# Substitutions in a minibinder against FlhC

The target was the transcriptional activator FlhC from Janthinobacterium, possibly a single domain of it, and the starting design was a helical minibinder of 63 residues.

Target: MAYEHAERHIQALQLAKSCVEQGARMKTVAYLTGLSASLLREYFYNDRVATGGRWPSSQDWYHMATLVQRAEASLIATIFHFLRTQHACSARKAMVCAYKMYRERWNGRSSISFDRAFELIASVEGIWTHHSSQLALHTCPRCRCRYLIALGDTSADHSGCVFCKLVKRYATDSRIQSSFAGKPDLRLNVEKN

Starting design: MEEFLEFFKKLGFTPATLFFIFLNFMNGLSDEDKKYFLKYILKNTDDEEVKKVVKEKLKEYEK

Co-folded model of the target and the binder:
């Protein structure tokens, strides 16, 4: 029916708007919404800021990521999994909602871009830009948290997960302690600015 | 605050994960909320490394 088609189109546009507000590249928005490049260019990218042509790779990034970055990636993946399993959200809605929760509720200066999170989720699920899974959520045998590992990586079995390692290093490493001490208060900044 | 923390626990966020969240979030909390957050973590963990870091952090807000 024309009415139901229009409603699906409106929902796709609303999803696109949320992605764009969160800094998504047009290619990523096309994957998530199913909207054409020409429509996206007309409505959301017509006064475009040149975004580089590069597409982030989750496999290489994760291998080189810092412990803090791996922890943030694991948080996003855990929220995504929760939304998929406990709320029956589609993969596209779960991705957008998970990133929004990460950005809005954890800090205003996240180290993971929308496009990075999209690639990480695609790599976990084996969808969109990937044909098979390359990362997986693993449950830590020590603390029971969910965290990302690269498939085929067996090195984390006895040393604990990224969160166990963060706690241990935070207690003994003043550089890690100081990296959290100077973070701006985003909640106050959002209210006043 | 208690419902907020229980929701994160339902998401699968363990005491170690909650401490990481606290560190990224704490500048937006009152001293009372900081103490509540840290005491909640302390009550919900049997991990000695988590207990150590949480107790040390609590000293900063205890008067």
């Amino acid at each position: 029916m024309a009415y139901e088609h229009a409603e699906r189109h409106i929902q796709a546009l609303q999803l696109a708007k949320s992605c764009v507000e969160q800094g998504a590249r047009m290619k990523t928005v096309a994957y998530l919404t199913g909207l054409s490049a020409s429509l996206l260019r007309e409505y959301f990218y017509n006064d475009r800021v040149a975004t580089g042509g590069r597409w982030p790779s989750s496999q290489d990034w994760y291998h080189m990521a810092t412990l803090v970055q791996r922890a943030e990636a694991s948080l996003i993946a855990t929220i995504f999994h929760f939304l998929r399993t406990q709320h029956a959200c589609s993969a596209r809605k779960a991705m957008v909602c998970a990133y929004k929760m990460y950005r809005e509720r954890w800090n205003g200066r996240s180290s993971i871009s929308f496009d990075r999170a999209f690639e990480l989720i695609a790599s976990v699920e084996g969808i969109w830009t990937h044909h098979s899974s390359q990362l997986a959520l693993h449950t830590c045998p020590r603390c029971r948290c969910r965290y990302l590992i690269a498939l085929g990586d067996t090195s984390a079995d006895h040393s604990g997960c990224v969160f166990c390692k963060l706690v241990k290093r935070y207690a003994t490493d003043s550089r890690i302690q100081s990296s959290f001490a100077g973070k701006p208060d985003l909640r106050l900044n959002v209210e006043k600015n | 605050m208690e419902e907020f923390l229980e929701f994160f626990k339902k998401l699968g966020f363990t005491p170690a994960t909650l401490f990481f969240i606290f560190l990224n979030f704490m500048n937006g909390l009152s001293d009372e909320d900081k103490k509540y957050f840290l005491k909640y973590i302390l009550k919900n963990t049997d991990d000695e490394e988590v207990k150590k870091v949480v107790k040390e952090k609590l000293k900063e807000y205890e008067k």

The binder laid helix 2 across the target, with its F20 among target A71, E72, L75, F163, L166 and F180. Helix 1 and the following loop met target I79, F82 and M101, while helix 4 lay against target V167 and Y170.

Structures and binding effects here are a model's predictions, presumably reasonable but never measured. Each variant was built on and compared with the reference, the best design so far.

## F to M at position 8, F to L at 20, L to M at 23, D to G at 47

Binder F8 had no steady contact, F20 occupied its pocket, L23 touched target Y170 and F180, and D47 formed a salt bridge with target R142. The variant suffered a large predicted loss and could not be docked with confidence. A smaller pocket residue and the missing charge were both plausible causes.

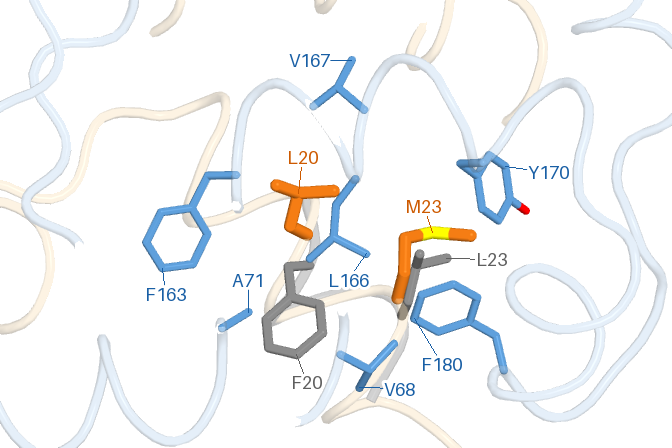
F to L at 20 and L to M at 23 near target F163, Y170 and F180, with old side chains gray, new ones orange and target residues blue. Here and below, any dashes link polar atoms that lie close in one sampled model; a bond that most other predictions lack is treated as absent in the text.

## T to S at position 17, K to L at 57

Binder T17 rested on target F163, and K57 grazed target Y170. Together the substitutions gave a predicted gain and became the reference. S17 still met F163, while L57 packed against Y170, whose ring probably suited a nonpolar neighbor. Binder F19 also reached target V167, and binder N27 hydrogen-bonded to the backbone of target A181.

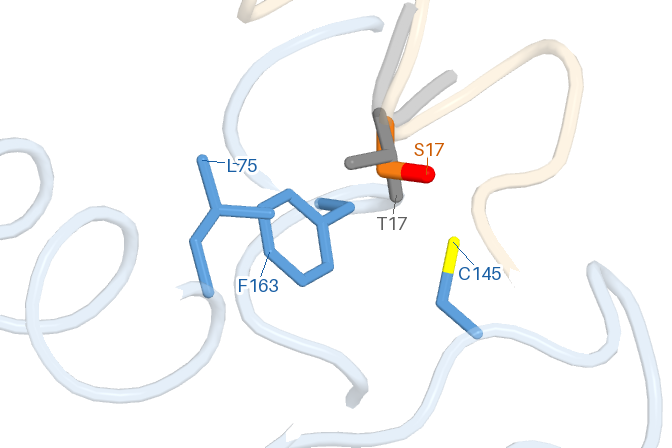
T to S at 17 beside target L75, C145 and F163.

## T to S at position 14, I to V at 21

In the binder's loop, T14 hydrogen-bonded to the backbone of target C143 and packed against R144 and C145. Binder I21 brushed target L75 and W106. A predicted loss followed. S14 kept the hydrogen bond but left R144, and V21 no longer reached W106. Each substitution removed one carbon, which may have loosened the fit.

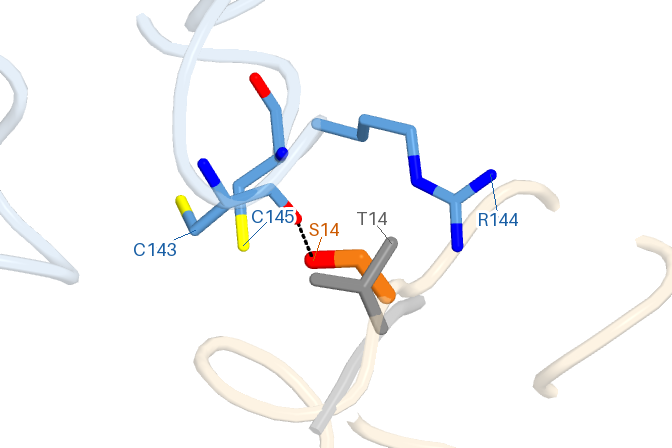
T to S at 14 beside target C143, R144 and C145.

## F to A at position 19, F to D at 25

Both rings belonged to binder helix 2, with F19 against target V167 and Y170, and F25 against target R105 and W106. The predicted loss was large, leaving no reliable pose. Removing so much nonpolar surface could explain it, though the two substitutions need not have contributed equally.

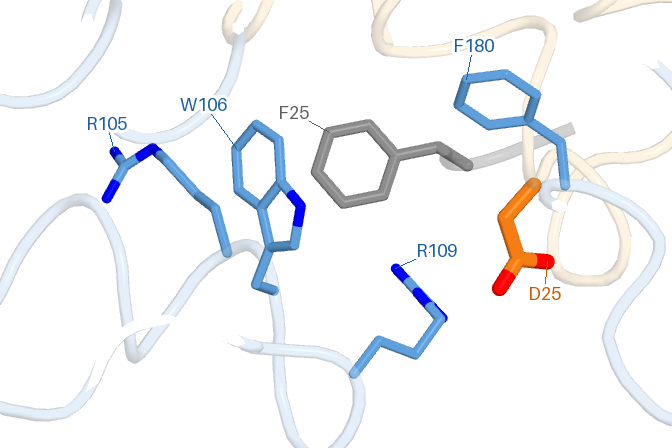
F to D at 25, superposed on the reference pose, near target R105 and W106.

## T to F at position 14, E to W at 49

Binder T14 held the target backbone at C143, while E49 on helix 4 skimmed target R142, V167 and K168. This pair produced a large predicted loss, and the model found no convincing placement. Phenylalanine lacks threonine's hydrogen-bonding hydroxyl, and either bulky ring might have crowded the interface.

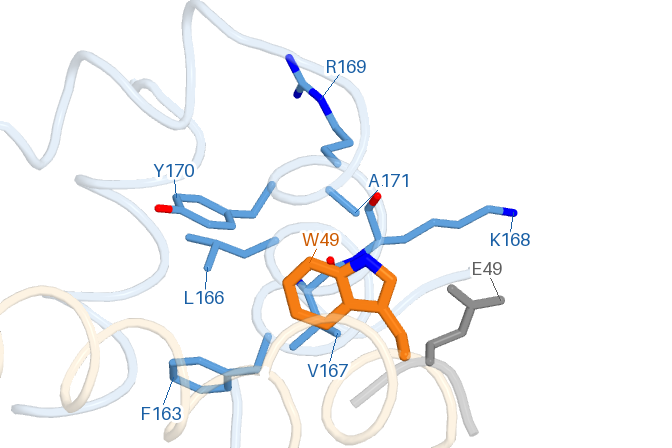
E to W at 49, superposed on the reference pose, near target V167 and K168.

## L to Y at position 11, D to K at 47

Binder L11 lay against target F82, and D47 paired with target R142. The variant showed a large predicted loss, with its position on the target uncertain. Lysine probably turned attraction to R142 into repulsion, although the larger tyrosine may also have fitted poorly.

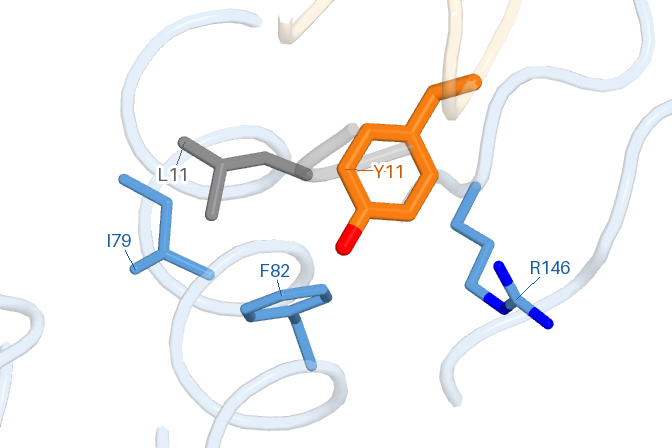
L to Y at 11, superposed on the reference pose, near target I79 and F82.

## F to Y at position 20, S to H at 30

The pocket around binder F20 now also included target W106, whereas loop residue S30 had no lasting contact. The result was a large predicted loss without a dependable pose. Suspicion fell on the tyrosine, since burying a hydroxyl in a mostly nonpolar pocket is costly, but the histidine was not tested separately.

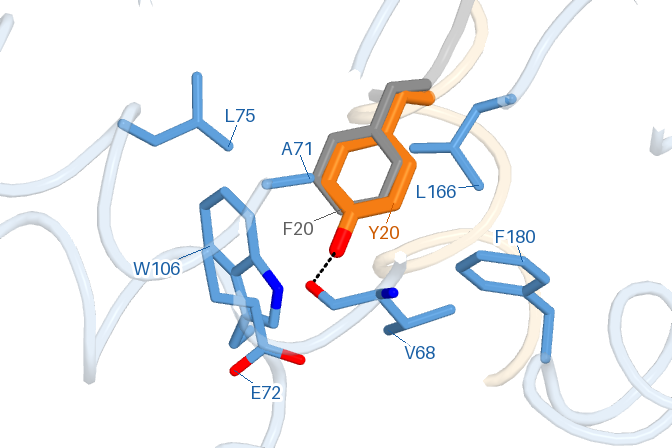
F to Y at 20 among target A71, L75, W106, L166 and F180.

## N to A at position 27, E to D at 49, V to L at 50, E to A at 56

Binder N27 hydrogen-bonded to the backbone of target F180 and A181 and touched P184. On helix 4, E49 lightly met target R142, V167 and K168, V50 packed against V167, and E56 had no regular partner. A predicted gain made this variant the reference.

Binder D49 formed a salt bridge with target R142, L50 stayed on V167, A27 rested on A181, and A56 grazed L186. Binder M26, E60 and Y61 picked up target G182, L186 and P184, respectively, while binder A16 left target F163. The added charge pair and broader packing on the target loop may have outweighed the lost hydrogen bonds.

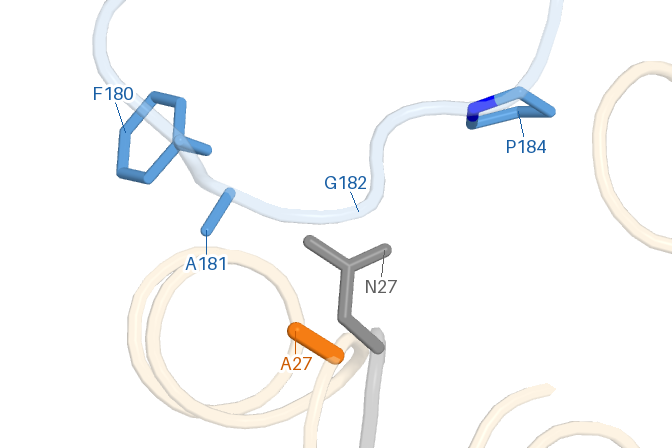
N to A at 27 beside target F180, A181, G182 and P184.

## N to K at position 24, E to D at 60

Binder N24 packed against target W106 and F180, hydrogen-bonding to W106 and, through a backbone contact, to R109. Binder E60 touched target L186. These substitutions brought a predicted loss. K24 gained a salt bridge with target E72 but gave up the hydrogen bonds, and the shorter D60 lost L186. Binder F20 reached target V68, but I21 left target L75 and L57 left L186. The salt bridge apparently could not offset the thinner packing.

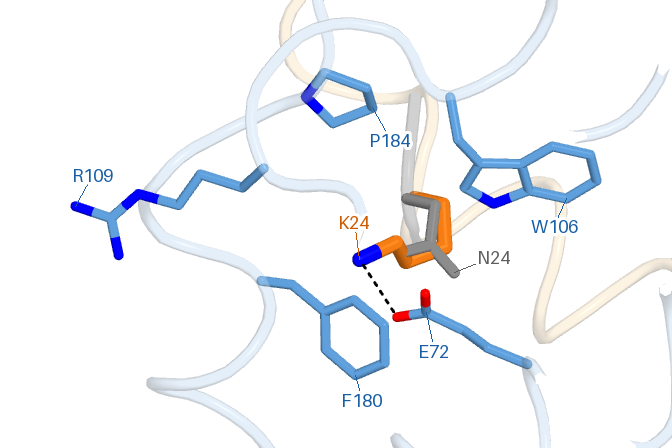
N to K at 24 near target E72, W106, R109 and F180.

## A to N at position 16, F to N at 25

On binder helix 2, A16 touched target C143, and F25 lay against target R105 and W106. The pair yielded a predicted gain and was carried forward as the reference. N16 reached both C143 and V167 on the target, perhaps filling spare room, while N25 only brushed R105. The ring at 25 was thus dispensable here, suggesting that the earlier loss with F to D came from the negative charge or the accompanying removal of binder F19.

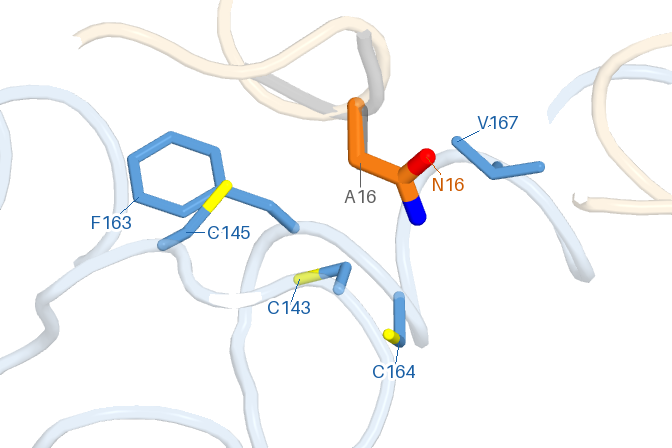
A to N at 16 near target C143, F163 and V167.

## F to H at position 19, F to Y at 20

Binder F19 leaned on target Y170, and its neighbor F20 filled the central pocket. A large predicted loss resulted, with no trustworthy pose. Both rings had become more polar. Tyrosine at 20 had now accompanied large losses with different partners, strengthening the inference that the pocket disfavored its hydroxyl.

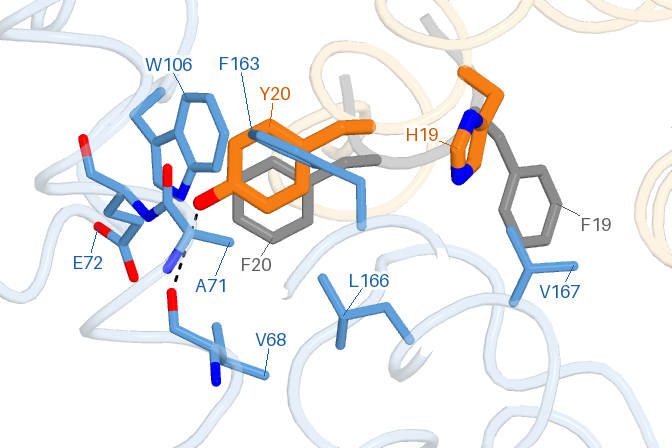
F to H at 19 and F to Y at 20 near target W106, F163, L166 and V167.

## F to Y at position 13, T to D at 14, K to V at 52, A to L at 56

Binder F13 packed against target L75, T78 and I79, and T14 against target residues 143 to 145. Binder K52 met target E191, and A56 grazed target L188. The combination incurred a large predicted loss and lacked a credible pose. The loop substitutions were plausible causes, adding a hydroxyl at a nonpolar patch and a charge where threonine had bonded to the backbone.

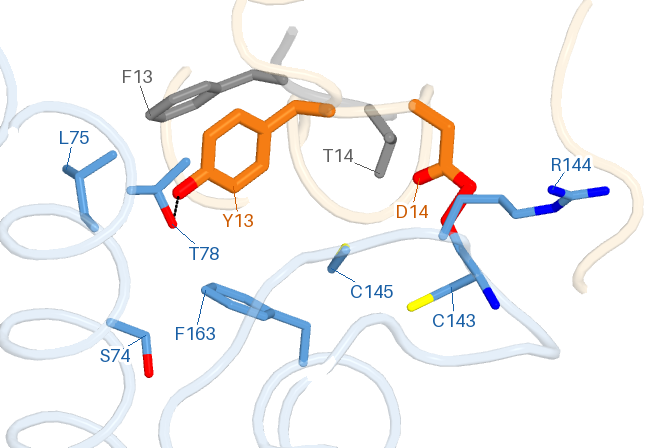
F to Y at 13 and T to D at 14 near target L75, T78, C143 and C145.

## N to K at position 24, G to S at 28

Binder N24 hydrogen-bonded to target W106 and packed against W106 and F180, while G28 skimmed target N107. Predicted binding was essentially unchanged, and the reference stayed. K24 traded the W106 hydrogen bond for a salt bridge with target E72 and a bond to the R109 backbone, and S28 still skimmed N107. This hinted that E to D at 60 had driven the earlier loss, though the reference had since changed.

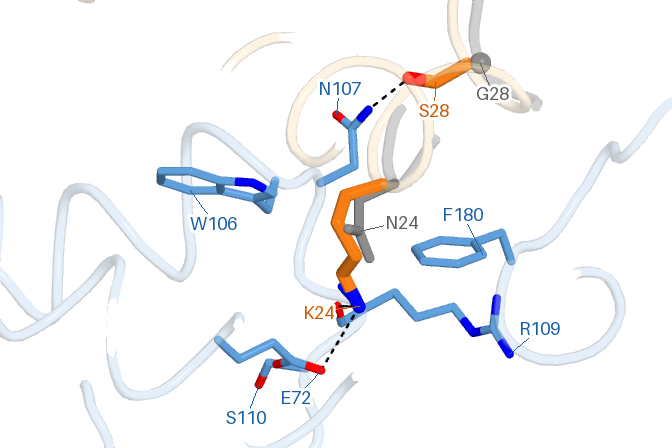
N to K at 24 and G to S at 28 near target E72, W106, N107 and R109.

## F to E at position 4, T to S at 14, A to E at 27, K to E at 52

Binder F4 brushed target R105, T14 held target residues 143 to 145, A27 touched target A181, and K52 met target E191. The variant registered a predicted loss. E4 had no steady contact, E27 stayed on A181, and S14 added a hydrogen bond to the C145 backbone. E52 left E191, possibly through repulsion. Binder F20 shifted from target A71, E72 and L75 toward V167 and Y170, so poorer seating in the pocket may have contributed.

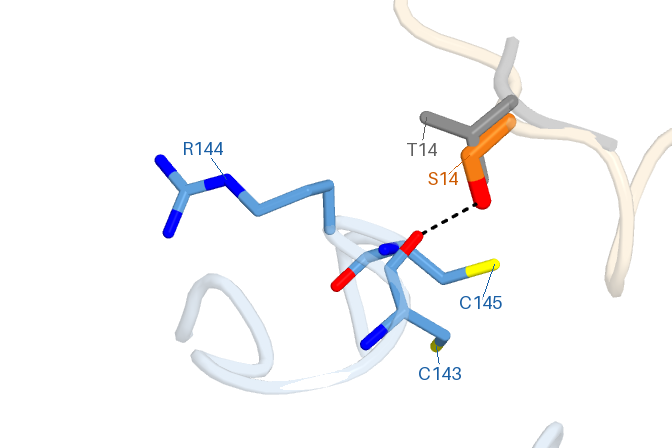
T to S at 14 next to target C143, R144 and C145.

## G to S at position 28, K to R at 52

Binder G28 lay just within reach of target N107, and K52 touched target E191. Neither a gain nor a loss was predicted, so the reference stood. S28 kept its light contact, while R52 left E191 and grazed target V190 and N193. The contact with E191 therefore seemed to matter little.

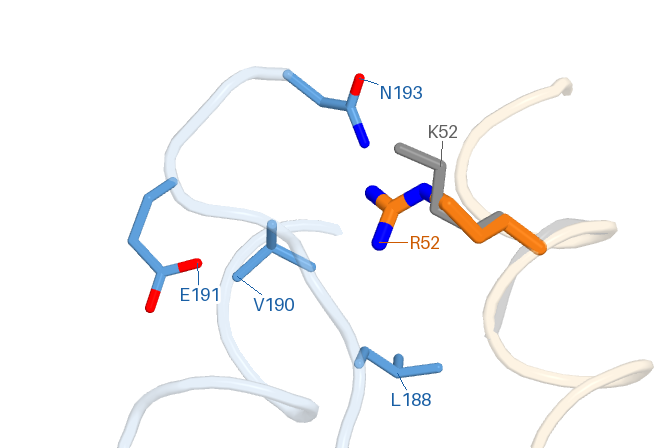
K to R at 52 near target V190, E191 and N193.

## K to Q at position 10, S to G at 17, D to G at 49, L to R at 57

Binder K10 brushed target F82, S17 rested on target F163, D49 paired with target R142, and L57 now packed against target P184. The outcome was a predicted loss. Q10 still brushed F82, but G49 lost the salt bridge and G17 hardly reached F163. Glycine also tends to destabilize helices. Binder F13 slipped off target I79, and F20 off E72 and L75. New contacts, including a hydrogen bond from binder R57 to target Y170, apparently did not compensate.

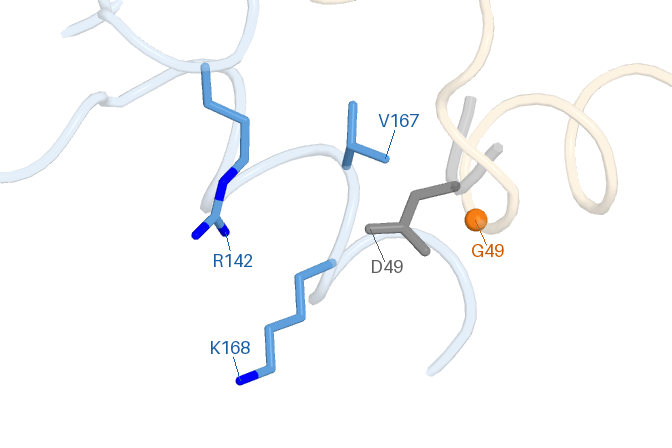
D to G at 49 near target R142, V167 and K168.

## What the predictions favor against FlhC

The best design was the variant that introduced A to N at position 16 and F to N at 25. It also carried S17, A27, D49, L50, A56 and L57, and showed a large predicted gain over the start, with a confidently modelled interface.

Final design: MEEFLEFFKKLGFTPNSLFFIFLNNMAGLSDEDKKYFLKYILKNTDDEDLKKVVKALLKEYEK

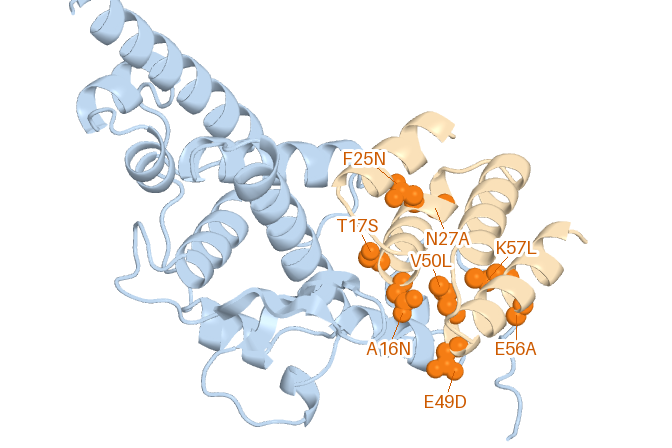
The final complex, with the target pale blue, the binder pale orange and side chains that differ from the start as orange spheres.

Because substitutions always came in groups, individual preferences remained inferences. The predictions favored a nonpolar center, with binder F20 in the pocket lined by target L75, W106, F163, L166 and F180, binder F19 and L23 on target Y170, and binder F13 on target L75 and I79. Around it, they favored threonine at 14 against the target backbone, aspartates at 47 and 49 facing target R142, and N16 and L50 against target V167. Binder L57 and E60 extended the packing to target P184 and L186.

Binder positions 24, 25, 28 and 52 tolerated some change. The substitutions to avoid, on these predictions, were more polar or smaller residues at 19 and 20, replacements for T14, and removal of either acid facing target R142.